Side-chain replacements in a nanobody against a Pontibacter CsgH-like protein

The starting design was a 118-residue nanobody, modelled against loops and nearby strands of a CsgH-like domain-containing protein from Pontibacter. All structures and outcomes here are model predictions, with no experimental test behind them.

Target: MNLLLLMCLATIVFAGQQTQATPYDARIETEWQDGRLQISNVFENNSPGKANFTYKFRCSRQGRSGTSTTSQAGAFQAAPGQTVTLSQTTVSVSPADDLRLHLDVFRDGKPVATATYSSGQE

Starting nanobody: QVQLQESGGGLVQAGGSLRLSCAASGTSVSLLTVGWYRQAPGKERELVAGIETDGSTNYADSVKSRFTISRDNAKNTVYLQMNSLKPEDTAVYYCAAVSPADLGGLYWGQGTQVTVSS

Predicted complex (target, then binder):
């Protein structure tokens, strides 16, 4: 009776406490200035170990004058607790344009962090 | 599969010492990159110290020279020796390991409270 209740509570507690949070954080930081969007792609290594990563950044713009896509990619290393600015860029964006930003970070070819931004939904 | 259990927390006076233990099960601790994190009330959880599979260690600037992380493979345990404790070291301390199956995840222990009084 009491042992069954304790076993159920212990199971729930252990299962919840054994679930991981993500050790890696990717962010797309944006700032509007005079019709231009300043973009900073940022990564934080919240894991206890140093690692080598790659990233891919895609910027897709769909406007009345057509569609354009640009990309950036690179390799980088991040120490435990380190925040790394992966890239910075500025994009001129008209109010009618739909802008989509995608940042993917990989370790050993596997995705470990992602971030997105869409201006058309604002 | 991997489970981590912390112990050794408690109340200690400023200037004192504590040793935290992180007992691993489900795999050999020698195959894990393990870290100690802490979370003070109202603050985000922060990495305090780490030990990699090759034995390389790292420390947050706030604890460097006062804290030492070590590993005992025979006991399947990672330790955090905390010396010269300060009231700002008061937090819940968590052991965590990089998941071998999912490099984007951590396995967490349940935490142990450390309280440093003046």
């Amino acid at each position: 009776m009491n042992l069954l209740l304790l076993m159920c509570l212990a199971t729930i507690v252990f299962a919840g406490q054994q679930t991981q949070a993500t050790p890696y954080d990717a962010r797309i930081e944006t700032e509007w200035q005079d019709g231009r969007l300043q973009i900073s792609n940022v990564f934080e290594n919240n894991s206890p170990g140093k690692a080598n990563f790659t990233y891919k950044f895609r910027c897709s713009r769909q406007g009345r004058s057509g569609t354009s896509t640009t990309s950036q990619a690179g390799a980088f290393q991040a120490a435990p607790g380190q925040t790394v600015t992966l890239s910075q860029t500025t994009v001129s964006v008209s109010p009618a344009d739909d802008l989509r930003l995608h940042l993917d970070v990989f370790r050993d070819g596997k995705p470990v962090a992602t971030a997105t931004y869409s201006s058309g939904q604002e | 599969q991997v489970q981590l259990q912390e112990s050794g927390g408690g109340l200690v006076q400023a200037g004192g010492s504590l040793r935290l233990s992180c007992a691993a099960s489900g795999t050999s601790v020698s195959l894990l990159t393990v870290g100690w994190y802490r979370q003070a009330p109202g603050k985000e959880r922060e990495l305090v110290a780490g030990i990699e599979t090759d034995g390389s260690t790292n420390y947050a600037d706030s604890v460097k020279s006062r804290f030492t992380i070590s590993r005992d493979n025979a006991k399947n345990t990672v330790y955090l020796q905390m010396n010269s404790l300060k009231p700002e070291d008061t937090a819940v301390y968590y052991c965590a390991a990089v998941s071998p199956a999912d490099l984007g995840g951590l396995y967490w222990g349940q935490g142990t409270q450390v309280t440093v009084s003046s």

Numbering is sequential along each chain, not by an antibody scheme. The binder's Thr33 (CDR1), Leu47 (framework) and Val98 (CDR3) surrounded target Pro48. In CDR2, Glu52 and Asn58 hydrogen-bonded to the target backbone at Lys50 and Pro48, while framework Tyr37 did so at Asn46. In CDR3, Leu103 lay against target Arg107 and Asp108, and Leu106 against Pro23. Framework Trp108 touched target Ala21.

Every replacement was in the binder, and each round was compared with the template, meaning the best design up to then.

Round 1 tried L103I/L106N, changing the leucines on target Arg107/Asp108 and Pro23. It ranked far worse, and no reliable pose emerged. A polar amide may be a poor cover for a proline ring, though isoleucine's branching could also have mattered.

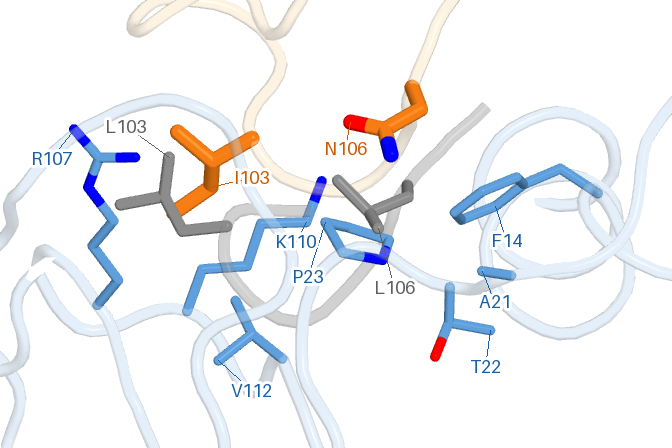
L103I/L106N near target Pro23 and Arg107, with old side chains gray, new ones orange and target residues blue. In every panel, a dashed line is a polar contact in that particular model; the text goes by what most predictions agree on, which may be fewer bonds.

Round 2 was S99Y/L106T. Ser99 had no consistent partner, while Leu106 rested on target Pro23. The pair was predicted to be severely damaging and left the pose uncertain. Threonine offers less nonpolar surface than leucine, and tyrosine may have crowded CDR3.

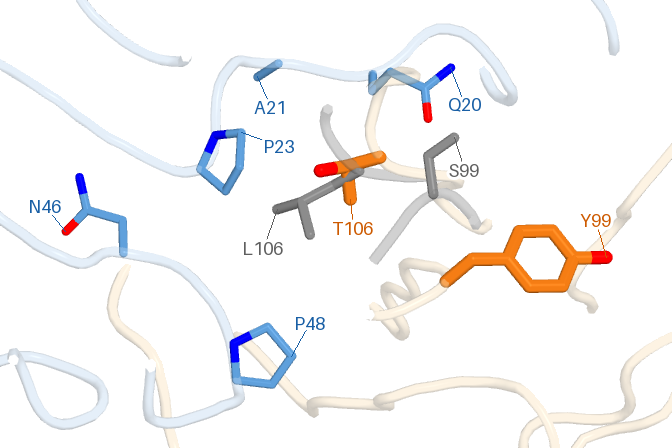
S99Y/L106T overlaid on the template pose, near target Pro23 and Asn46.

In round 3, T33M/V98F enlarged two residues touching target Pro48. This ranked lower. Met33 now met target Gly49, Phe98 met Pro23 and Tyr24, and the binder's Leu103 picked up Lys110. Both larger side chains had left Pro48, suggesting limited room around it.

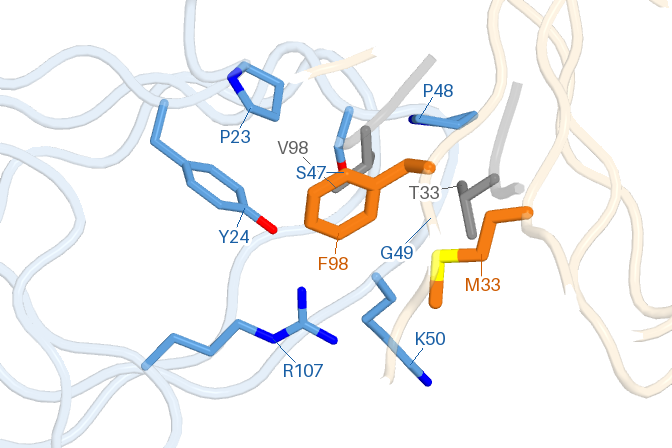
T33M/V98F with target Pro23, Tyr24, Pro48 and Gly49.

Round 4 introduced V34Y/N58E. Val34 only grazed target Pro48, whereas Asn58 bonded to its backbone and lay against Pro80. The variant ranked much worse. Tyr34 remained peripheral, and Glu58 kept Pro80 but lost the hydrogen bond, probably because a carboxylate cannot donate to a backbone carbonyl.

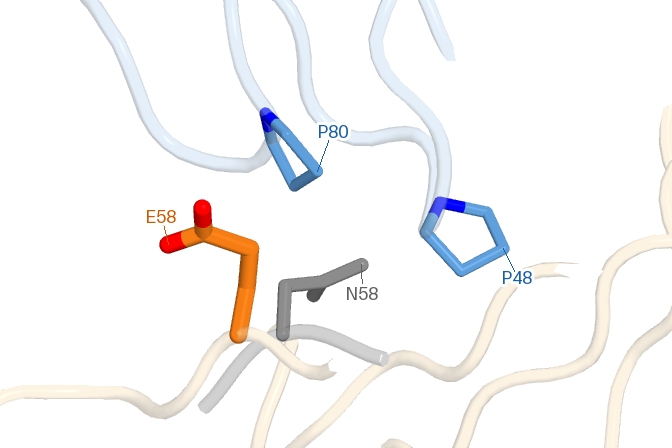
N58E beside target Pro48 and Pro80.

Round 5, G50L/G105I, replaced glycines that brushed target Pro48 and Ala21/Pro23, respectively. It ranked far lower, without a dependable pose. Either glycine may supply clearance or a backbone shape that larger residues cannot.

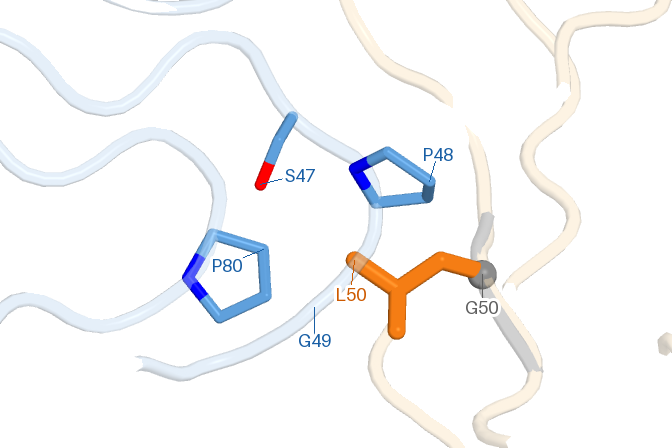
G50L overlaid on the template pose, near target Pro48 and Gly49.

Round 6 tested E52N/Y107Q. Glu52 touched target Gly49 and bonded to the Lys50 backbone; the binder's Tyr107 had no regular partner. The pair ranked better and became the template. Asn52 kept the Lys50 bond and added one to target Arg107. The binder's Thr33 also bonded to that arginine, and Asn58 to the Lys50 backbone. Tyr37 traded its bond to target Asn46 for packing on Pro48, and Leu103 left Arg107 and Asp108. The shorter, neutral amide plausibly suited this hydrogen-bond network, though Gln107, still without a partner, may have helped indirectly.

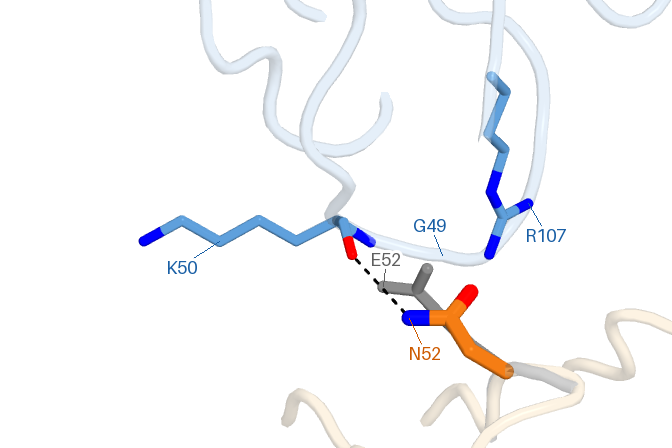
E52N with target Gly49, Lys50 and Arg107, the earlier binder overlaid on the new pose.

Round 7 made V34T/G104S, at residues that skimmed target Pro48 and the Ala21–Pro23 stretch, respectively. This was predicted to be advantageous and was carried forward as the template. Thr34 and Ser104 touched the same places just as lightly, so the contacts did not explain the gain.

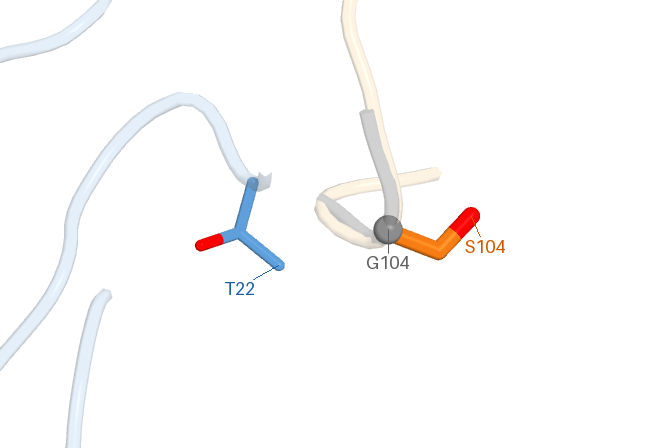
G104S beside target Thr22.

Round 8 was V98I/L106V. By now Val98 sat against target Pro23, Tyr24 and Ser47, with Leu106 still on Pro23. The design ranked far worse, although both new residues kept those partners. The contacts gave no explanation; exact shape may matter here as well as hydrophobicity.

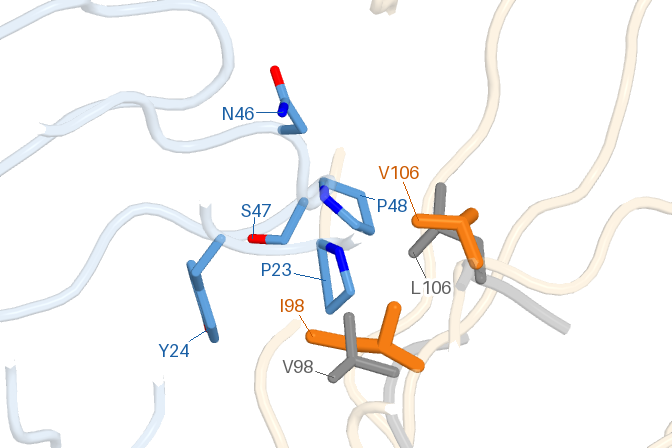
V98I/L106V with target Pro23, Tyr24 and Ser47.

In round 9, N52E/G105V changed the asparagine bonded to target Lys50 and Arg107, and a glycine grazing Ala21–Pro23. It ranked much lower and yielded no trustworthy pose. Glu52 had supported a pose in the starting design, which casts suspicion on the branched valine without isolating it.

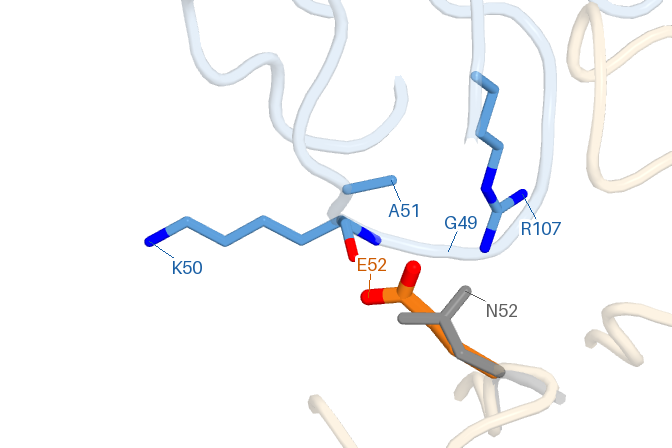
N52E overlaid on the template pose, near target Lys50 and Arg107.

Round 10, G35W/A96Y, put aromatics in place of two small residues at the edge of target Pro48. The predicted damage was large, with no convincing pose. The rings probably filled space that the target loop needed.

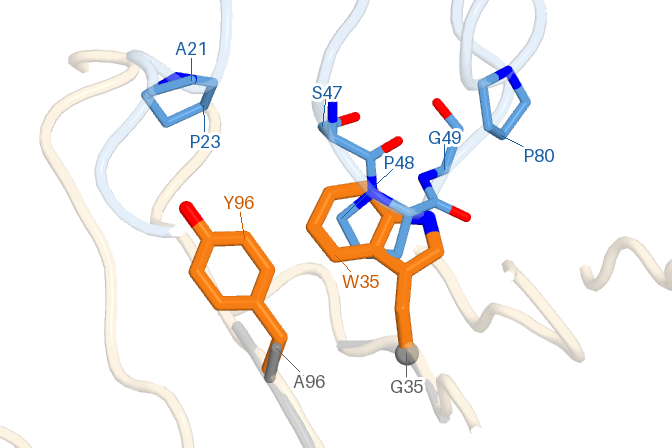
G35W/A96Y overlaid on the template pose, near target Ser47 and Pro48.

Round 11 tried G35P/V98T, altering the same glycine beside target Pro48 and the valine on Pro23, Tyr24 and Ser47. This ranked far worse, and the pose was unresolved. Proline could have distorted the binder's strand, while threonine brought a hydroxyl into a largely nonpolar contact.

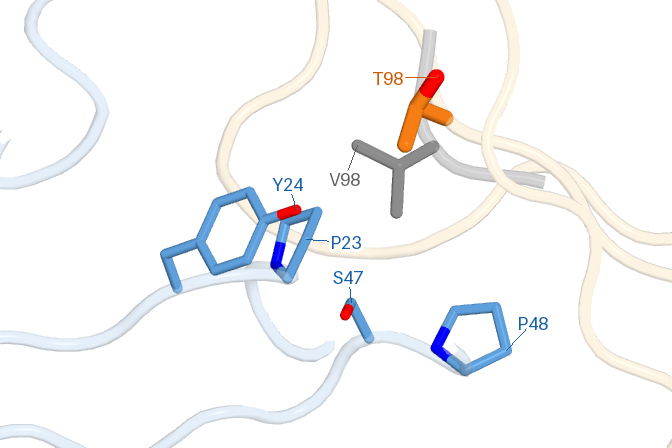
V98T overlaid on the template pose, near target Pro23, Tyr24 and Ser47.

Round 12 tested L103R/L106I. In this template Leu103 lay on target Tyr24 and Val112, and Leu106 on Pro23. The variant ranked far lower. Arg103 kept Val112 but lost Tyr24, while Ile106 kept Pro23 and added Asn46. A charged side chain probably suited the Tyr24/Val112 patch less well, and the added contact did not rescue the pair.

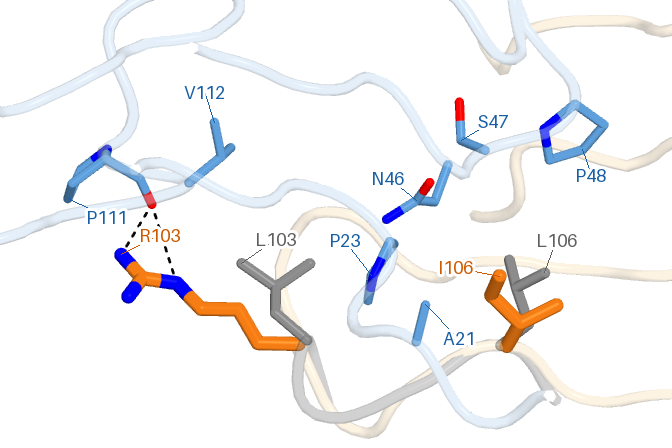
L103R/L106I with target Pro23, Asn46 and Val112.

Round 13 was L103R/S104A, changing that leucine on target Tyr24 and Val112 and the serine skimming Ala21–Pro23. It ranked worse. Arg103 merely brushed target Val112, Ala113 and Thr114, and Ala104 had no lasting contact. Lost nonpolar packing was again a likely cause.

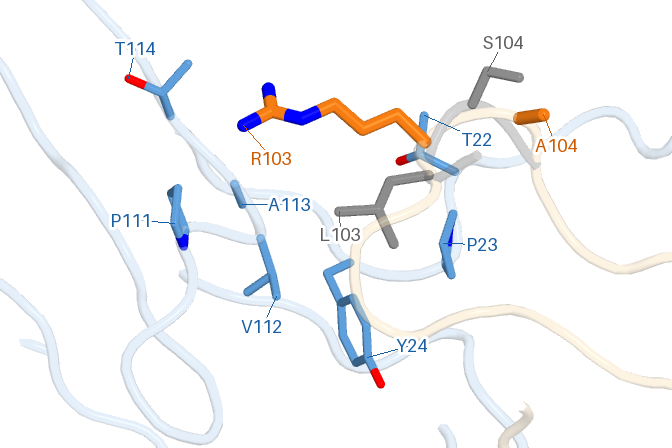
L103R/S104A with target Thr22, Tyr24 and Val112.

Round 14, L103Y/S104P, altered the same two residues, on target Tyr24/Val112 and beside Ala21–Pro23. It was predicted to be strongly damaging. Tyr103 only grazed target Pro23, Pro104 skimmed Gln20–Thr22, and the binder's Val98 lost Ser47. The bulky ring or the rigid proline may have reshaped CDR3.

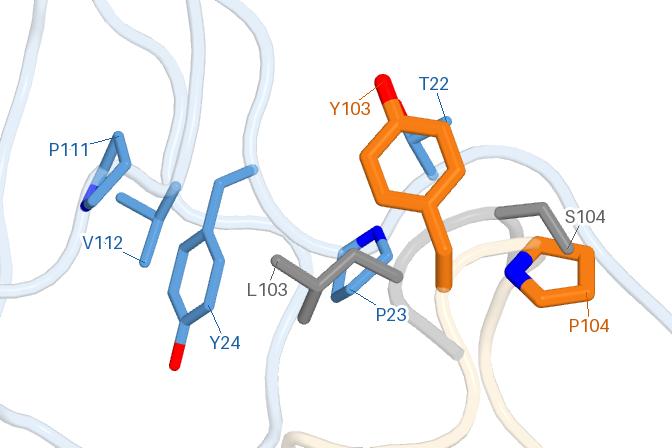
L103Y/S104P with target Pro23, Tyr24 and Val112.

In round 15, G50P/L106F replaced the glycine near target Pro48 and the leucine on Pro23. The design ranked much worse and could not be placed reliably. Proline may have disrupted the strand leading into CDR2, or phenylalanine may have been too large.

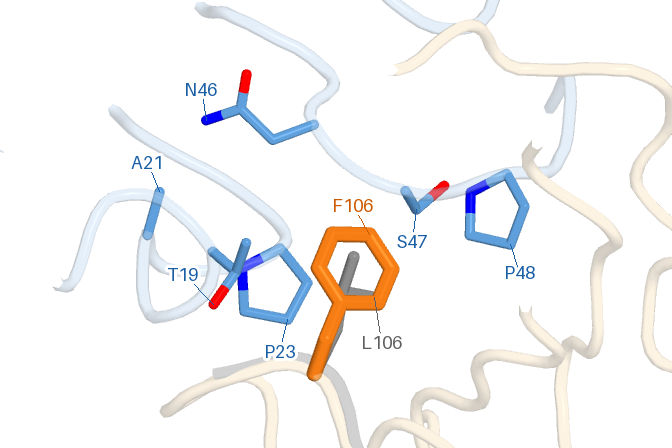
L106F overlaid on the template pose, near target Pro23 and Asn46.

Round 16 made N52E/N58H. Both asparagines bonded to the target's Lys50 backbone; Asn52 also bonded to Arg107, while Asn58 bonded to the Pro48 backbone and packed against Lys50 and Pro80. The pair ranked lower, and the pose shifted. Glu52 kept the Lys50 bond and touched Gly49 but lost Arg107, and His58 retained only Pro80. The binder's Tyr37, Val98 and Leu103 returned to their starting partners, target Asn46, Pro48 and Arg107. This suggests that the amides had helped hold the newer pose.

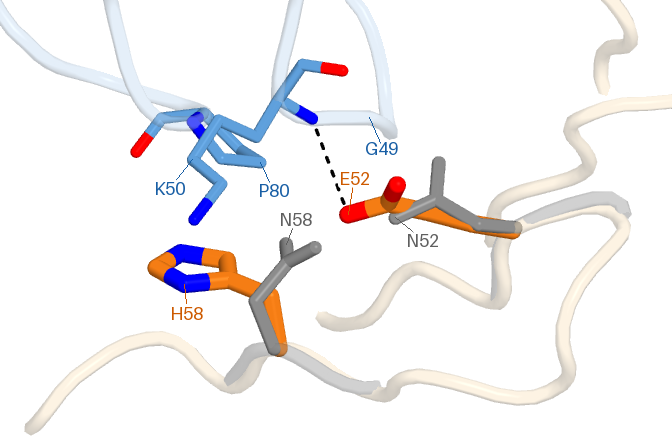
N52E/N58H with target Gly49, Lys50 and Pro80, the earlier binder overlaid on the new pose.

Round 17 tried T34I/G105S, at residues lightly touching target Pro48 and Ala21–Pro23, respectively. It ranked worse. Ile34 still grazed Pro48, and Ser105 brushed only Pro23. The binder gained packing on target Gly49 and hydrogen bonds to Asn46 and Lys110, but Asn58 lost its bond to Lys50, Val98 lost Ser47 and Leu103 lost Tyr24. Even modest additions here may have nudged the interface.

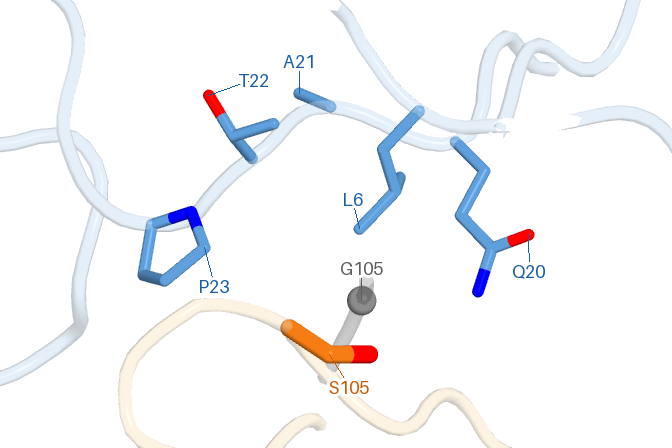
G105S beside target Ala21, Thr22 and Pro23.

The best design overall was the round 7 template, carrying V34T/E52N/G104S/Y107Q. It ranked far better than the start, with moderate confidence in its predicted interface.

Final nanobody: QVQLQESGGGLVQAGGSLRLSCAASGTSVSLLTTGWYRQAPGKERELVAGINTDGSTNYADSVKSRFTISRDNAKNTVYLQMNSLKPEDTAVYYCAAVSPADLSGLQWGQGTQVTVSS

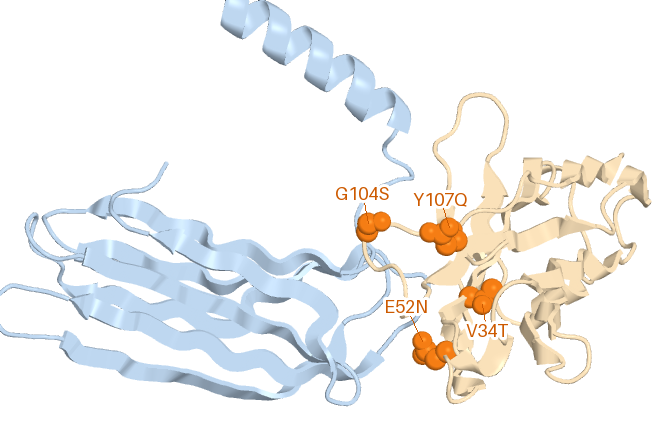
The final complex, with the target pale blue, the binder pale orange and side chains that differ from the start as orange spheres.

Since replacements always came in pairs, single-position preferences remain inferences. The predictions favored a close fit around target Pro48, supplied by the binder's Thr33, Tyr37 and Leu47, with Leu47 also reaching Pro80. They favored compact, neutral hydrogen-bonding side chains alongside it: Asn58 for the target's Pro48 and Lys50 backbone, Asn52 for the Lys50 backbone and Arg107, and Thr33 for that same arginine. In CDR3 they favored aliphatic residues of particular shapes, with Val98 on target Pro23, Tyr24 and Ser47, Leu103 on Tyr24 and Val112, and Leu106 on Pro23. Small polar residues at binder positions 34 and 104 were favored together. The changes to avoid, on these predictions, were bulk or proline at the binder's Gly35 and Gly50, enlargement of Ala96 or Gly105, glutamate at 52 or 58, and replacement of the CDR3 valine and leucines, even by close relatives.